The penicillinase repressor posed a problem of mixed chemistry: its helices presented aromatic and aliphatic side chains among many charged ones, so a binder had to cover nonpolar surface without stranding charges away from water.

Target sequence: MKKIPRTELEIMKFIWSKKDKVSTKEVANHMEKVLGWKLSTTSKTLSRLVKKEFLVTERIGKQSYYTSTVEEDDYLKFETKDFFNYLHGKSLKSIISTLEESDEITNEDLDDLEKWIKNR

Starting minibinder, 67 residues: QELKPSKGMSKRERIANIFDVVMNAEDAPQFMIDFLRKSPKIRNVILRHSKGEGQDSAVQFLERVAQ

The two are predicted to dock like this:
Amino acid sequence: MKKIPRTELEIMKFIWSKKDKVSTKEVANHMEKVLGWKLSTTSKTLSRLVKKEFLVTERIGKQSYYTSTVEEDDYLKFETKDFFNYLHGKSLKSIISTLEESDEITNEDLDDLEKWIKNR
Amino acid sequence: QELKPSKGMSKRERIANIFDVVMNAEDAPQFMIDFLRKSPKIRNVILRHSKGEGQDSAVQFLERVAQ
């Protein structure tokens, strides 16, 4: 599985929100609304997602339709691996320090989390 | 990894212990997602920290977990 940029992920989020295959026009309308993209930009990005095996395309009449081949939960779990690499680098110590210094995180919050972990 | 008893631990030690348990669990990917969803406060502090570091991938992940 390949990591995809934010713009490609926006298309995937739209397609994952649908119950069925999604036409090029539907994706283009969404991307125009959220990012101001022209149809040509959307079509090129859809083609890249097909090449990356995130989508399969099917032609029905004169319309092209797209179905995701990657489940949203599977991509989220894949992203978690990159997040672990970020934490295992130099970031975990500084994140813990930032959390320690934060007034937002109370002893009660930690009590609740510890209880949740014990019960999970 | 089991959560160590927190009696006598500093705030830093408690936070470190929580991360150690979550990151080393058999289901660590799902546990991390569940943990970040459970605590919006912790998630938002990490999000601001990751933004300050310019870590776009971490920021995108944290924003998606929040949805």

All structures and outcomes here were predicted by computation, and none was tested experimentally. Each candidate was made by mutating the binder in the best design so far, and its mutations were carried forward only where stated.

## Candidate 1: K38->R

Binder K38, in helix 2, lay against target W116. The K38->R variant was predicted to perform on par with the starting design. Arginine met the same ring, suggesting that either long, cationic side chain served.

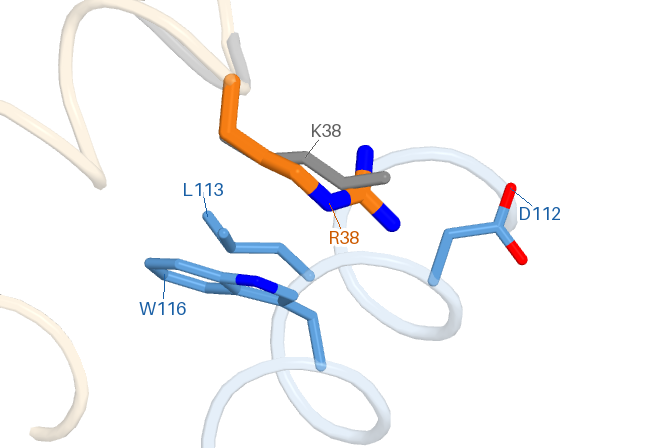
K38->R near target D112, L113 and W116, with the old side chain gray, the new one orange and target residues blue. The close-ups each come from a single predicted structure, whose polar contacts are dashed; a bond that most other predictions lack is treated as absent in the text.

## Candidate 2: I18->L, I42->E, S50->A

Binder I18 touched target E114 and I117, I42 sat among target L99, I105 and L113, and S50 hydrogen-bonded to target Y86. The mutations made the modelled interaction far weaker. The binder shifted: L18 met target L113 and I117, E42 kept only I105, and A50 lost the hydrogen bond. A carboxylate among aliphatic groups was the likeliest cause, though it was not tested alone.

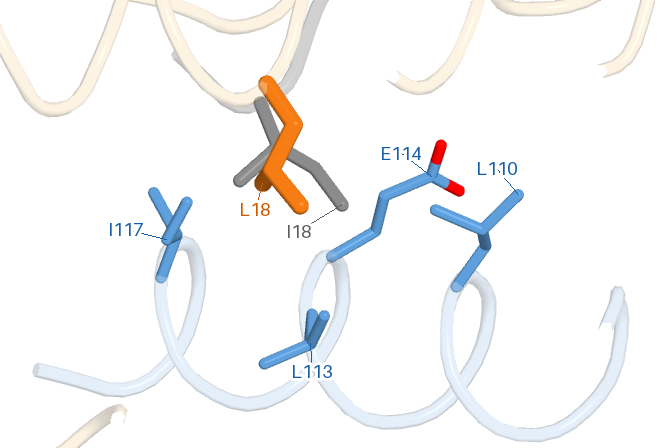
I18->L near target L110, L113, E114 and I117.

## Candidate 3: F31->M

Binder F31, in helix 2, rested on target W116, I117 and R120. Set against the best design so far, the variant was indistinguishable in predicted binding. Methionine kept W116 and R120, although binder D27 lost its salt bridge to the latter. An aromatic ring seemed dispensable here.

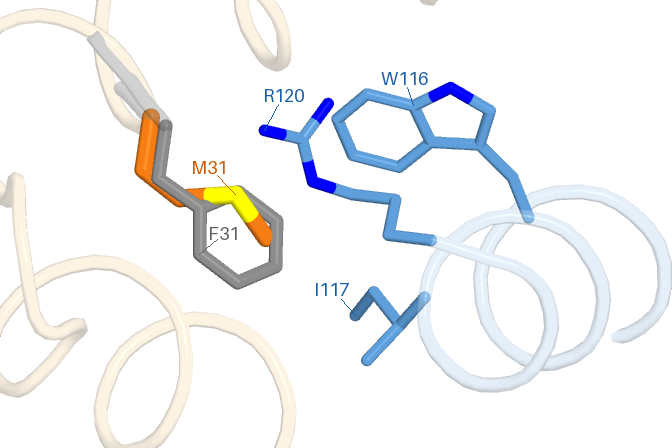
F31->M near target W116, I117 and R120.

## Candidate 4: A28->Y

Binder A28, early in helix 2, touched target F84. With tyrosine there, the computed complex was about as tight as before. Y28 lay on target T80 and F84 and hydrogen-bonded to their backbone, but binder P29 and M32 lost F84, perhaps cancelling the gain.

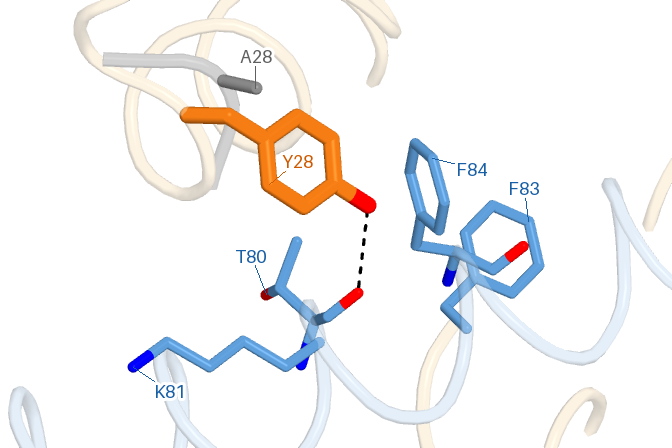
A28->Y near target T80, K81, F83 and F84.

## Candidate 5: I15->E, F19->Y, F31->A

In binder helix 1, I15 contacted target I96, L99 and L110, and F19 contacted L92 and L99; binder F31 covered target W116, I117 and R120. Predicted engagement waned. E15 retained only L110, Y19 added I96, and A31 merely grazed W116 and R120. Lost nonpolar contact at positions 15 and 31 was a plausible cause.

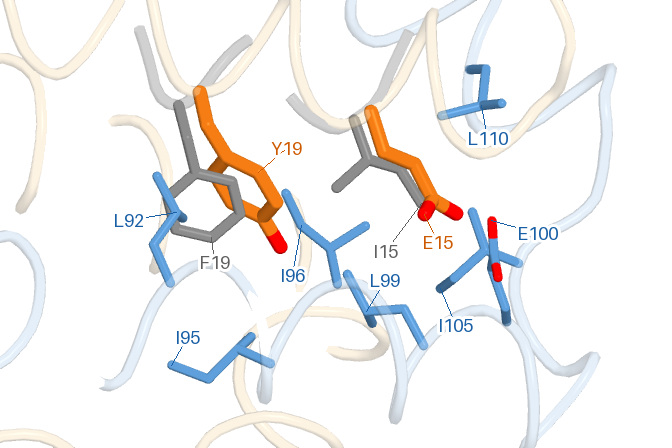
I15->E and F19->Y near target L92, I96, L99 and L110.

## Candidate 6: P29->E

Binder P29, in helix 2, leaned on target F84. The computed verdict on binding was steady. Glutamate reached target K77, T80 and K81 as well, but formed no salt bridge with either lysine, which may explain why wider contact brought no benefit.

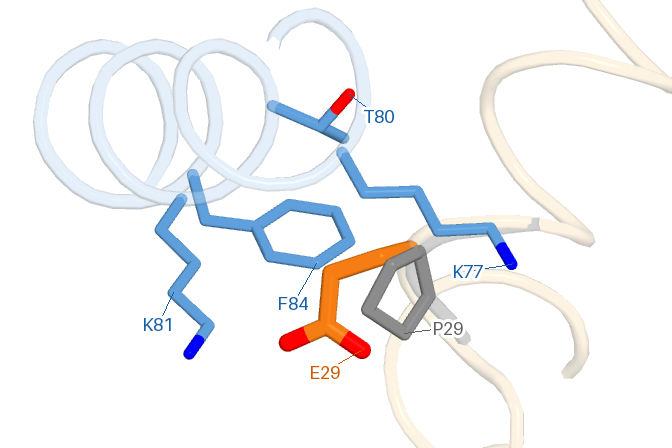
P29->E near target K77, T80, K81 and F84.

## Candidate 7: F19->Y, M23->R, I33->V

Binder F19 touched target L92 and L99, M23 touched L87, H88 and L92, and I33 touched L76 and K77. The variant was predicted to perform worse than the best design so far. Y19 exchanged L99 for L87 and H88, R23 lay on target F84 and H88, and V33 only brushed target T80. More polar or shorter side chains probably covered this surface less well.

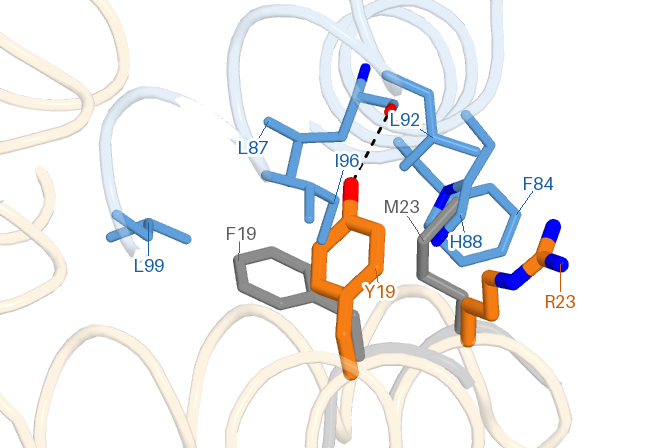
M23->R and F19->Y near target F84, L87, H88 and L92.

## Candidate 8: L3->F, I33->R, Q55->D

In the binder's loops, L3 met target E114, I117 and K118, and Q55 met target Y86; binder I33 lay on target L76 and K77. The modelled interaction became neither stronger nor weaker. F3 lost K118, D55 stayed on Y86, and R33 kept L76 while hydrogen-bonding to target T80, possibly offsetting the lost contacts.

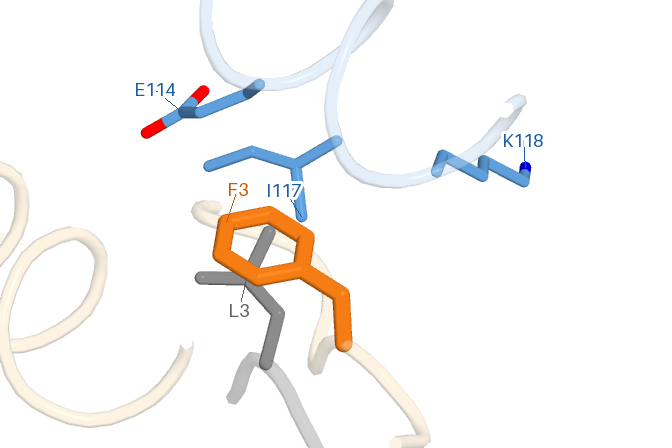
L3->F near target E114, I117 and K118.

## Candidate 9: S57->P

Binder S57, in helix 4, hydrogen-bonded to target K3. The variant's predicted binding could not be told from that of the best design so far. Proline made no lasting target contact, so the bond apparently contributed little.

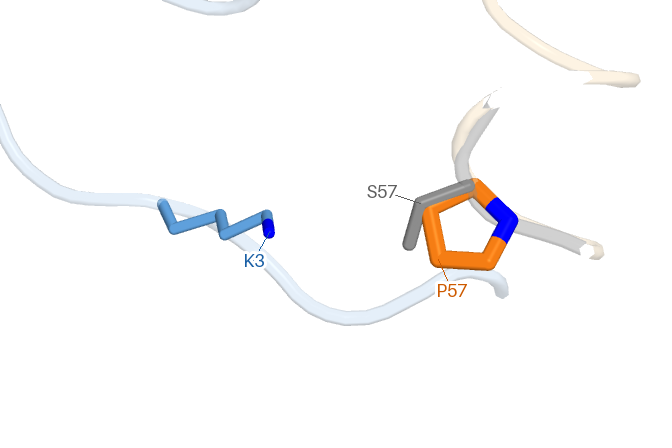
S57->P near target K3.

## Candidate 10: A28->L, D34->N, I46->R

Binder A28 touched target F84, D34 lay on target W116 and paired with R120, and I46, in helix 3, contacted target F83 and I95. With these mutations, the computed complex was far weaker. L28 and R46 had no stable target partner, N34 lost the salt bridge, and binder M32 left F83. A charge facing nonpolar surface at position 46 was a likely, but unisolated, cause.

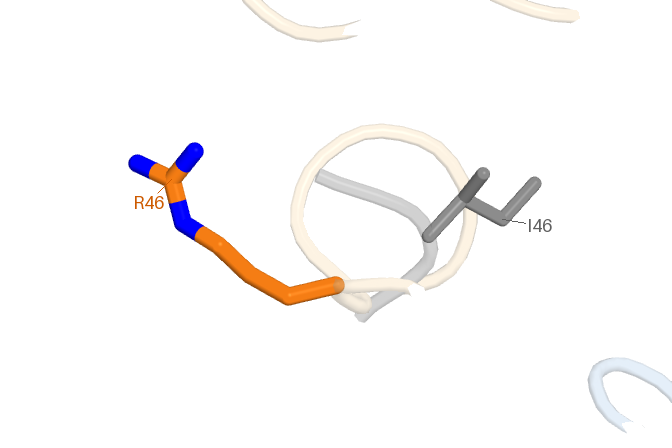
I46->R, with the old binder laid onto the new pose and no target residue close enough to draw.

## Candidate 11: E53->L

Binder E53, in helix 3, hydrogen-bonded to target Y86. Predicted engagement persisted essentially unchanged. Leucine scarcely reached the tyrosine, but binder S50 still bonded to it, which may have sufficed.

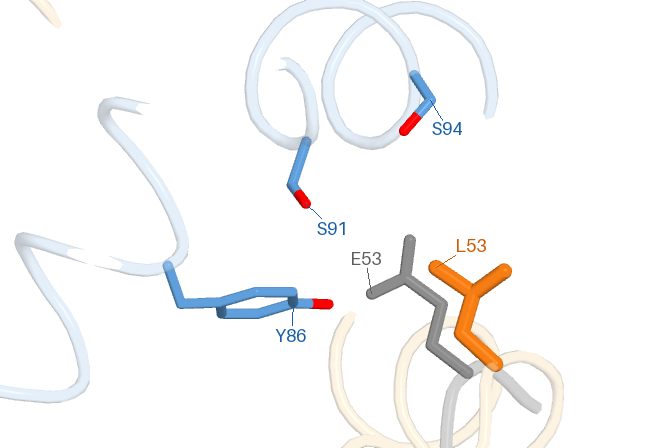
E53->L near target Y86, S91 and S94.

## Candidate 12: Q55->E, F61->V, L62->R

Binder Q55 touched target Y86; in helix 4, F61 covered target L76, E79, T80 and F83, and L62 also met F83. By the computed verdict, binding worsened. V61 kept only E79 and F83, E55 and R62 held no steady contact, and binder S50 and E53 lost their bonds to Y86. Thinner nonpolar packing around F83 probably loosened this region.

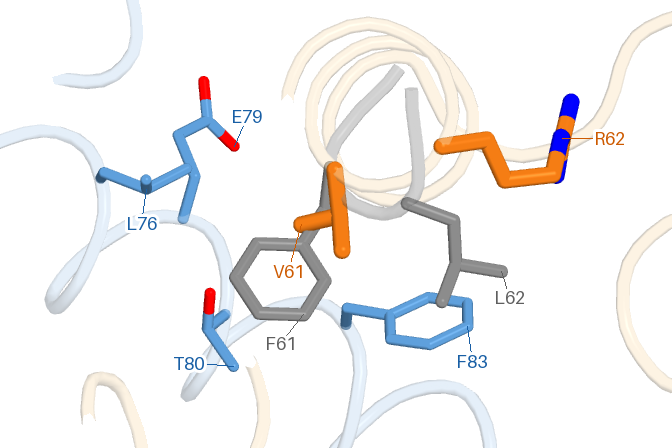
F61->V and L62->R near target L76, E79, T80 and F83.

## Candidate 13: F61->Y

The ring of binder F61 lay across target L76, E79, T80 and F83. The variant was predicted to perform better than the best design so far, and F61->Y was carried forward. Tyrosine preserved that packing and hydrogen-bonded to T80. Its hydroxyl apparently suited the polar part of this mixed patch without sacrificing the ring's fit.

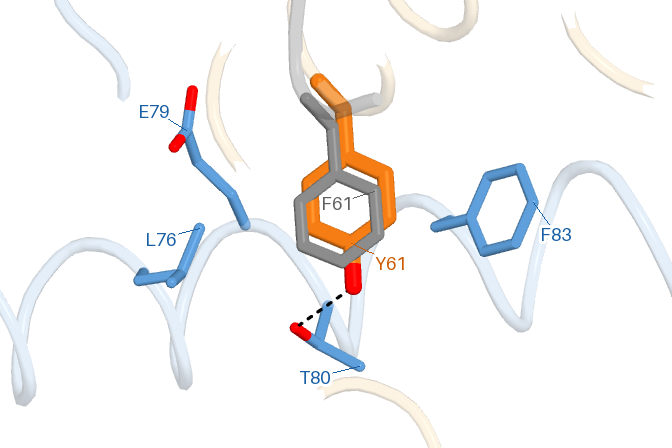
F61->Y near target L76, E79, T80 and F83.

## Candidate 14: R12->L, F31->Y, I33->W

Binder R12 lay on target I96, hydrogen-bonded to S97 and formed a salt bridge with E100. Binder F31 touched target W116, I117 and R120, and I33 touched L76, K77 and T80. The mutations weakened the modelled interaction. L12 still met I96 and E100 but made no polar bonds, Y31 lost I117, and W33 kept only L76. Any of these losses could have contributed.

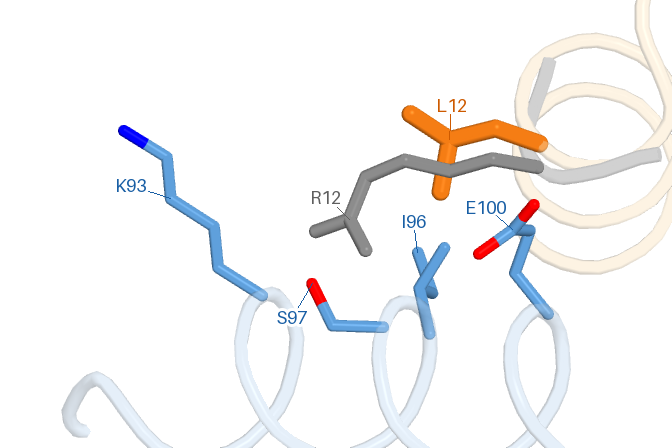
R12->L near target K93, I96, S97 and E100.

## Candidate 15: P29->V, S57->D, Q60->R

Binder P29 now contacted target K77, T80, K81 and F84, S57 hydrogen-bonded to target K3, and Q60 grazed target R6. Predicted binding proved superior to that of the best design so far, and all three mutations were carried forward. V29 kept proline's partners, R60 rested against R6, and D57 formed a salt bridge with K3 despite the like charge of target D82 nearby. The ion pair may have helped, but no mutation could be credited alone.

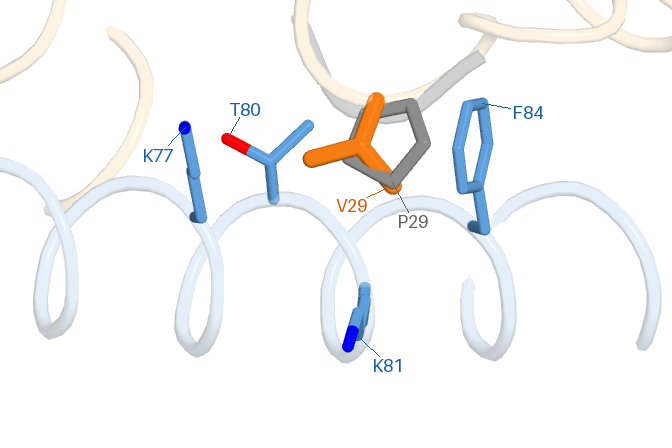
P29->V near target K77, T80, K81 and F84.

## Candidate 16: R12->M, A16->G, L36->F

Binder R12 bonded to target S97 and E100, A16 brushed target I96, and L36 touched target F83. Once mutated, the computed complex was far weaker. G16 and F36 kept the same partners, but M12 offered only packing, and binder K11 lost its hydrogen bonds to the backbone of target E100 and S102. Helix 1 probably lost polar anchoring, and glycine may also have destabilized it.

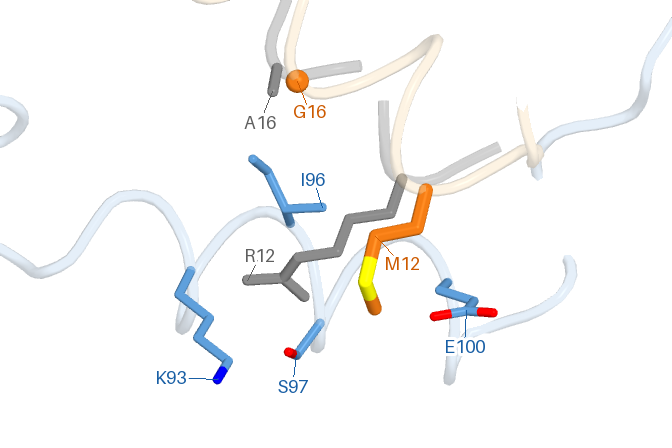
R12->M and A16->G near target K93, I96, S97 and E100.

## Candidate 17: V29->W

Binder V29 sat against target K77, T80, K81 and F84. Predicted engagement waned with V29->W. Tryptophan lost K77 while keeping the rest, and its rigid ring was perhaps too bulky for a site that had accepted proline, glutamate and valine.

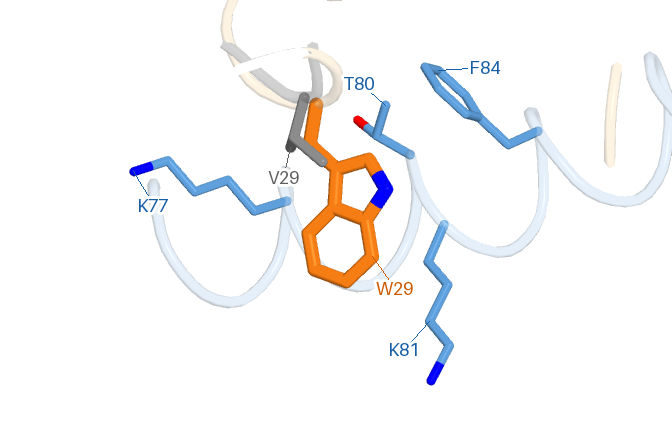
V29->W near target K77, T80, K81 and F84.

## Candidate 18: I18->L

Binder I18, in helix 1, contacted target E114 and I117. Computed binding held steady. Leucine traded I117 for target L113, apparently an even exchange. This suggested that candidate 2 had suffered mainly from its other mutations.

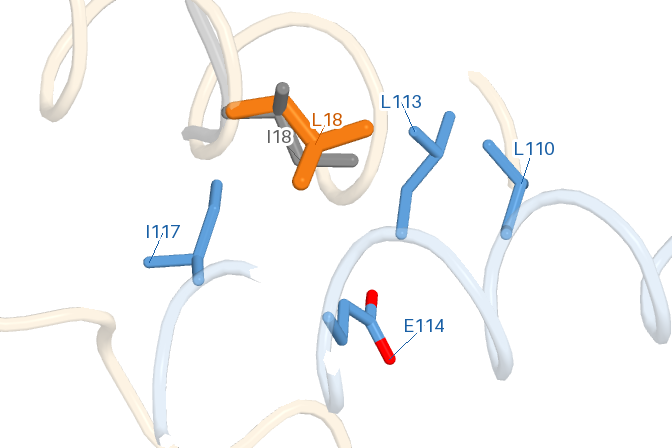
I18->L near target L110, L113, E114 and I117.

## The final design and the site's preferences

Candidate 15 was the best overall. It carried P29->V, S57->D, Q60->R and F61->Y, and was predicted to bind far better than the starting design, with a confidently modelled interface.

Final sequence: QELKPSKGMSKRERIANIFDVVMNAEDAVQFMIDFLRKSPKIRNVILRHSKGEGQDDAVRYLERVAQ

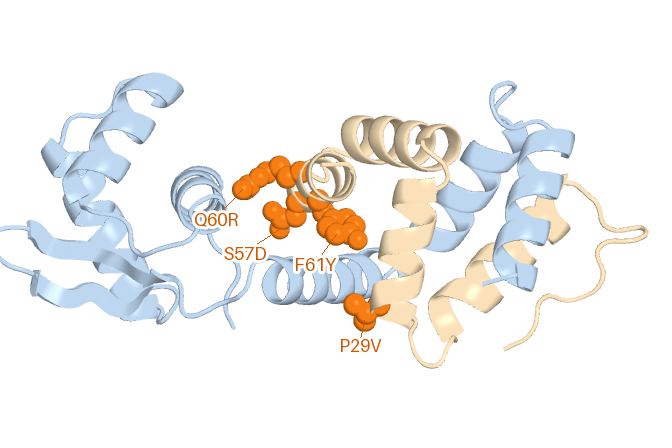
The final complex, with the target pale blue, the binder pale orange and side chains that differ from the start as orange spheres.

The predictions favored nonpolar side chains at binder positions 15, 19, 23, 42, 46 and 62, facing target F83, L87, L92, I95, I96, L99 and L113. Every candidate that put a charge among them fared worse, although each carried other mutations too. The clearest single preference was tyrosine at binder position 61, which combined ring packing with a hydrogen bond to target T80.

Around this core, the predictions favored keeping binder R12 opposite target S97 and E100, and adopting binder V29, D57 and R60 as a set. Binder positions 18, 28, 31, 38 and 53 tolerated the single substitutions tried. The changes they argued against were charges in the nonpolar core, tryptophan at position 29, and combinations that stripped helix 1 of its polar bonds.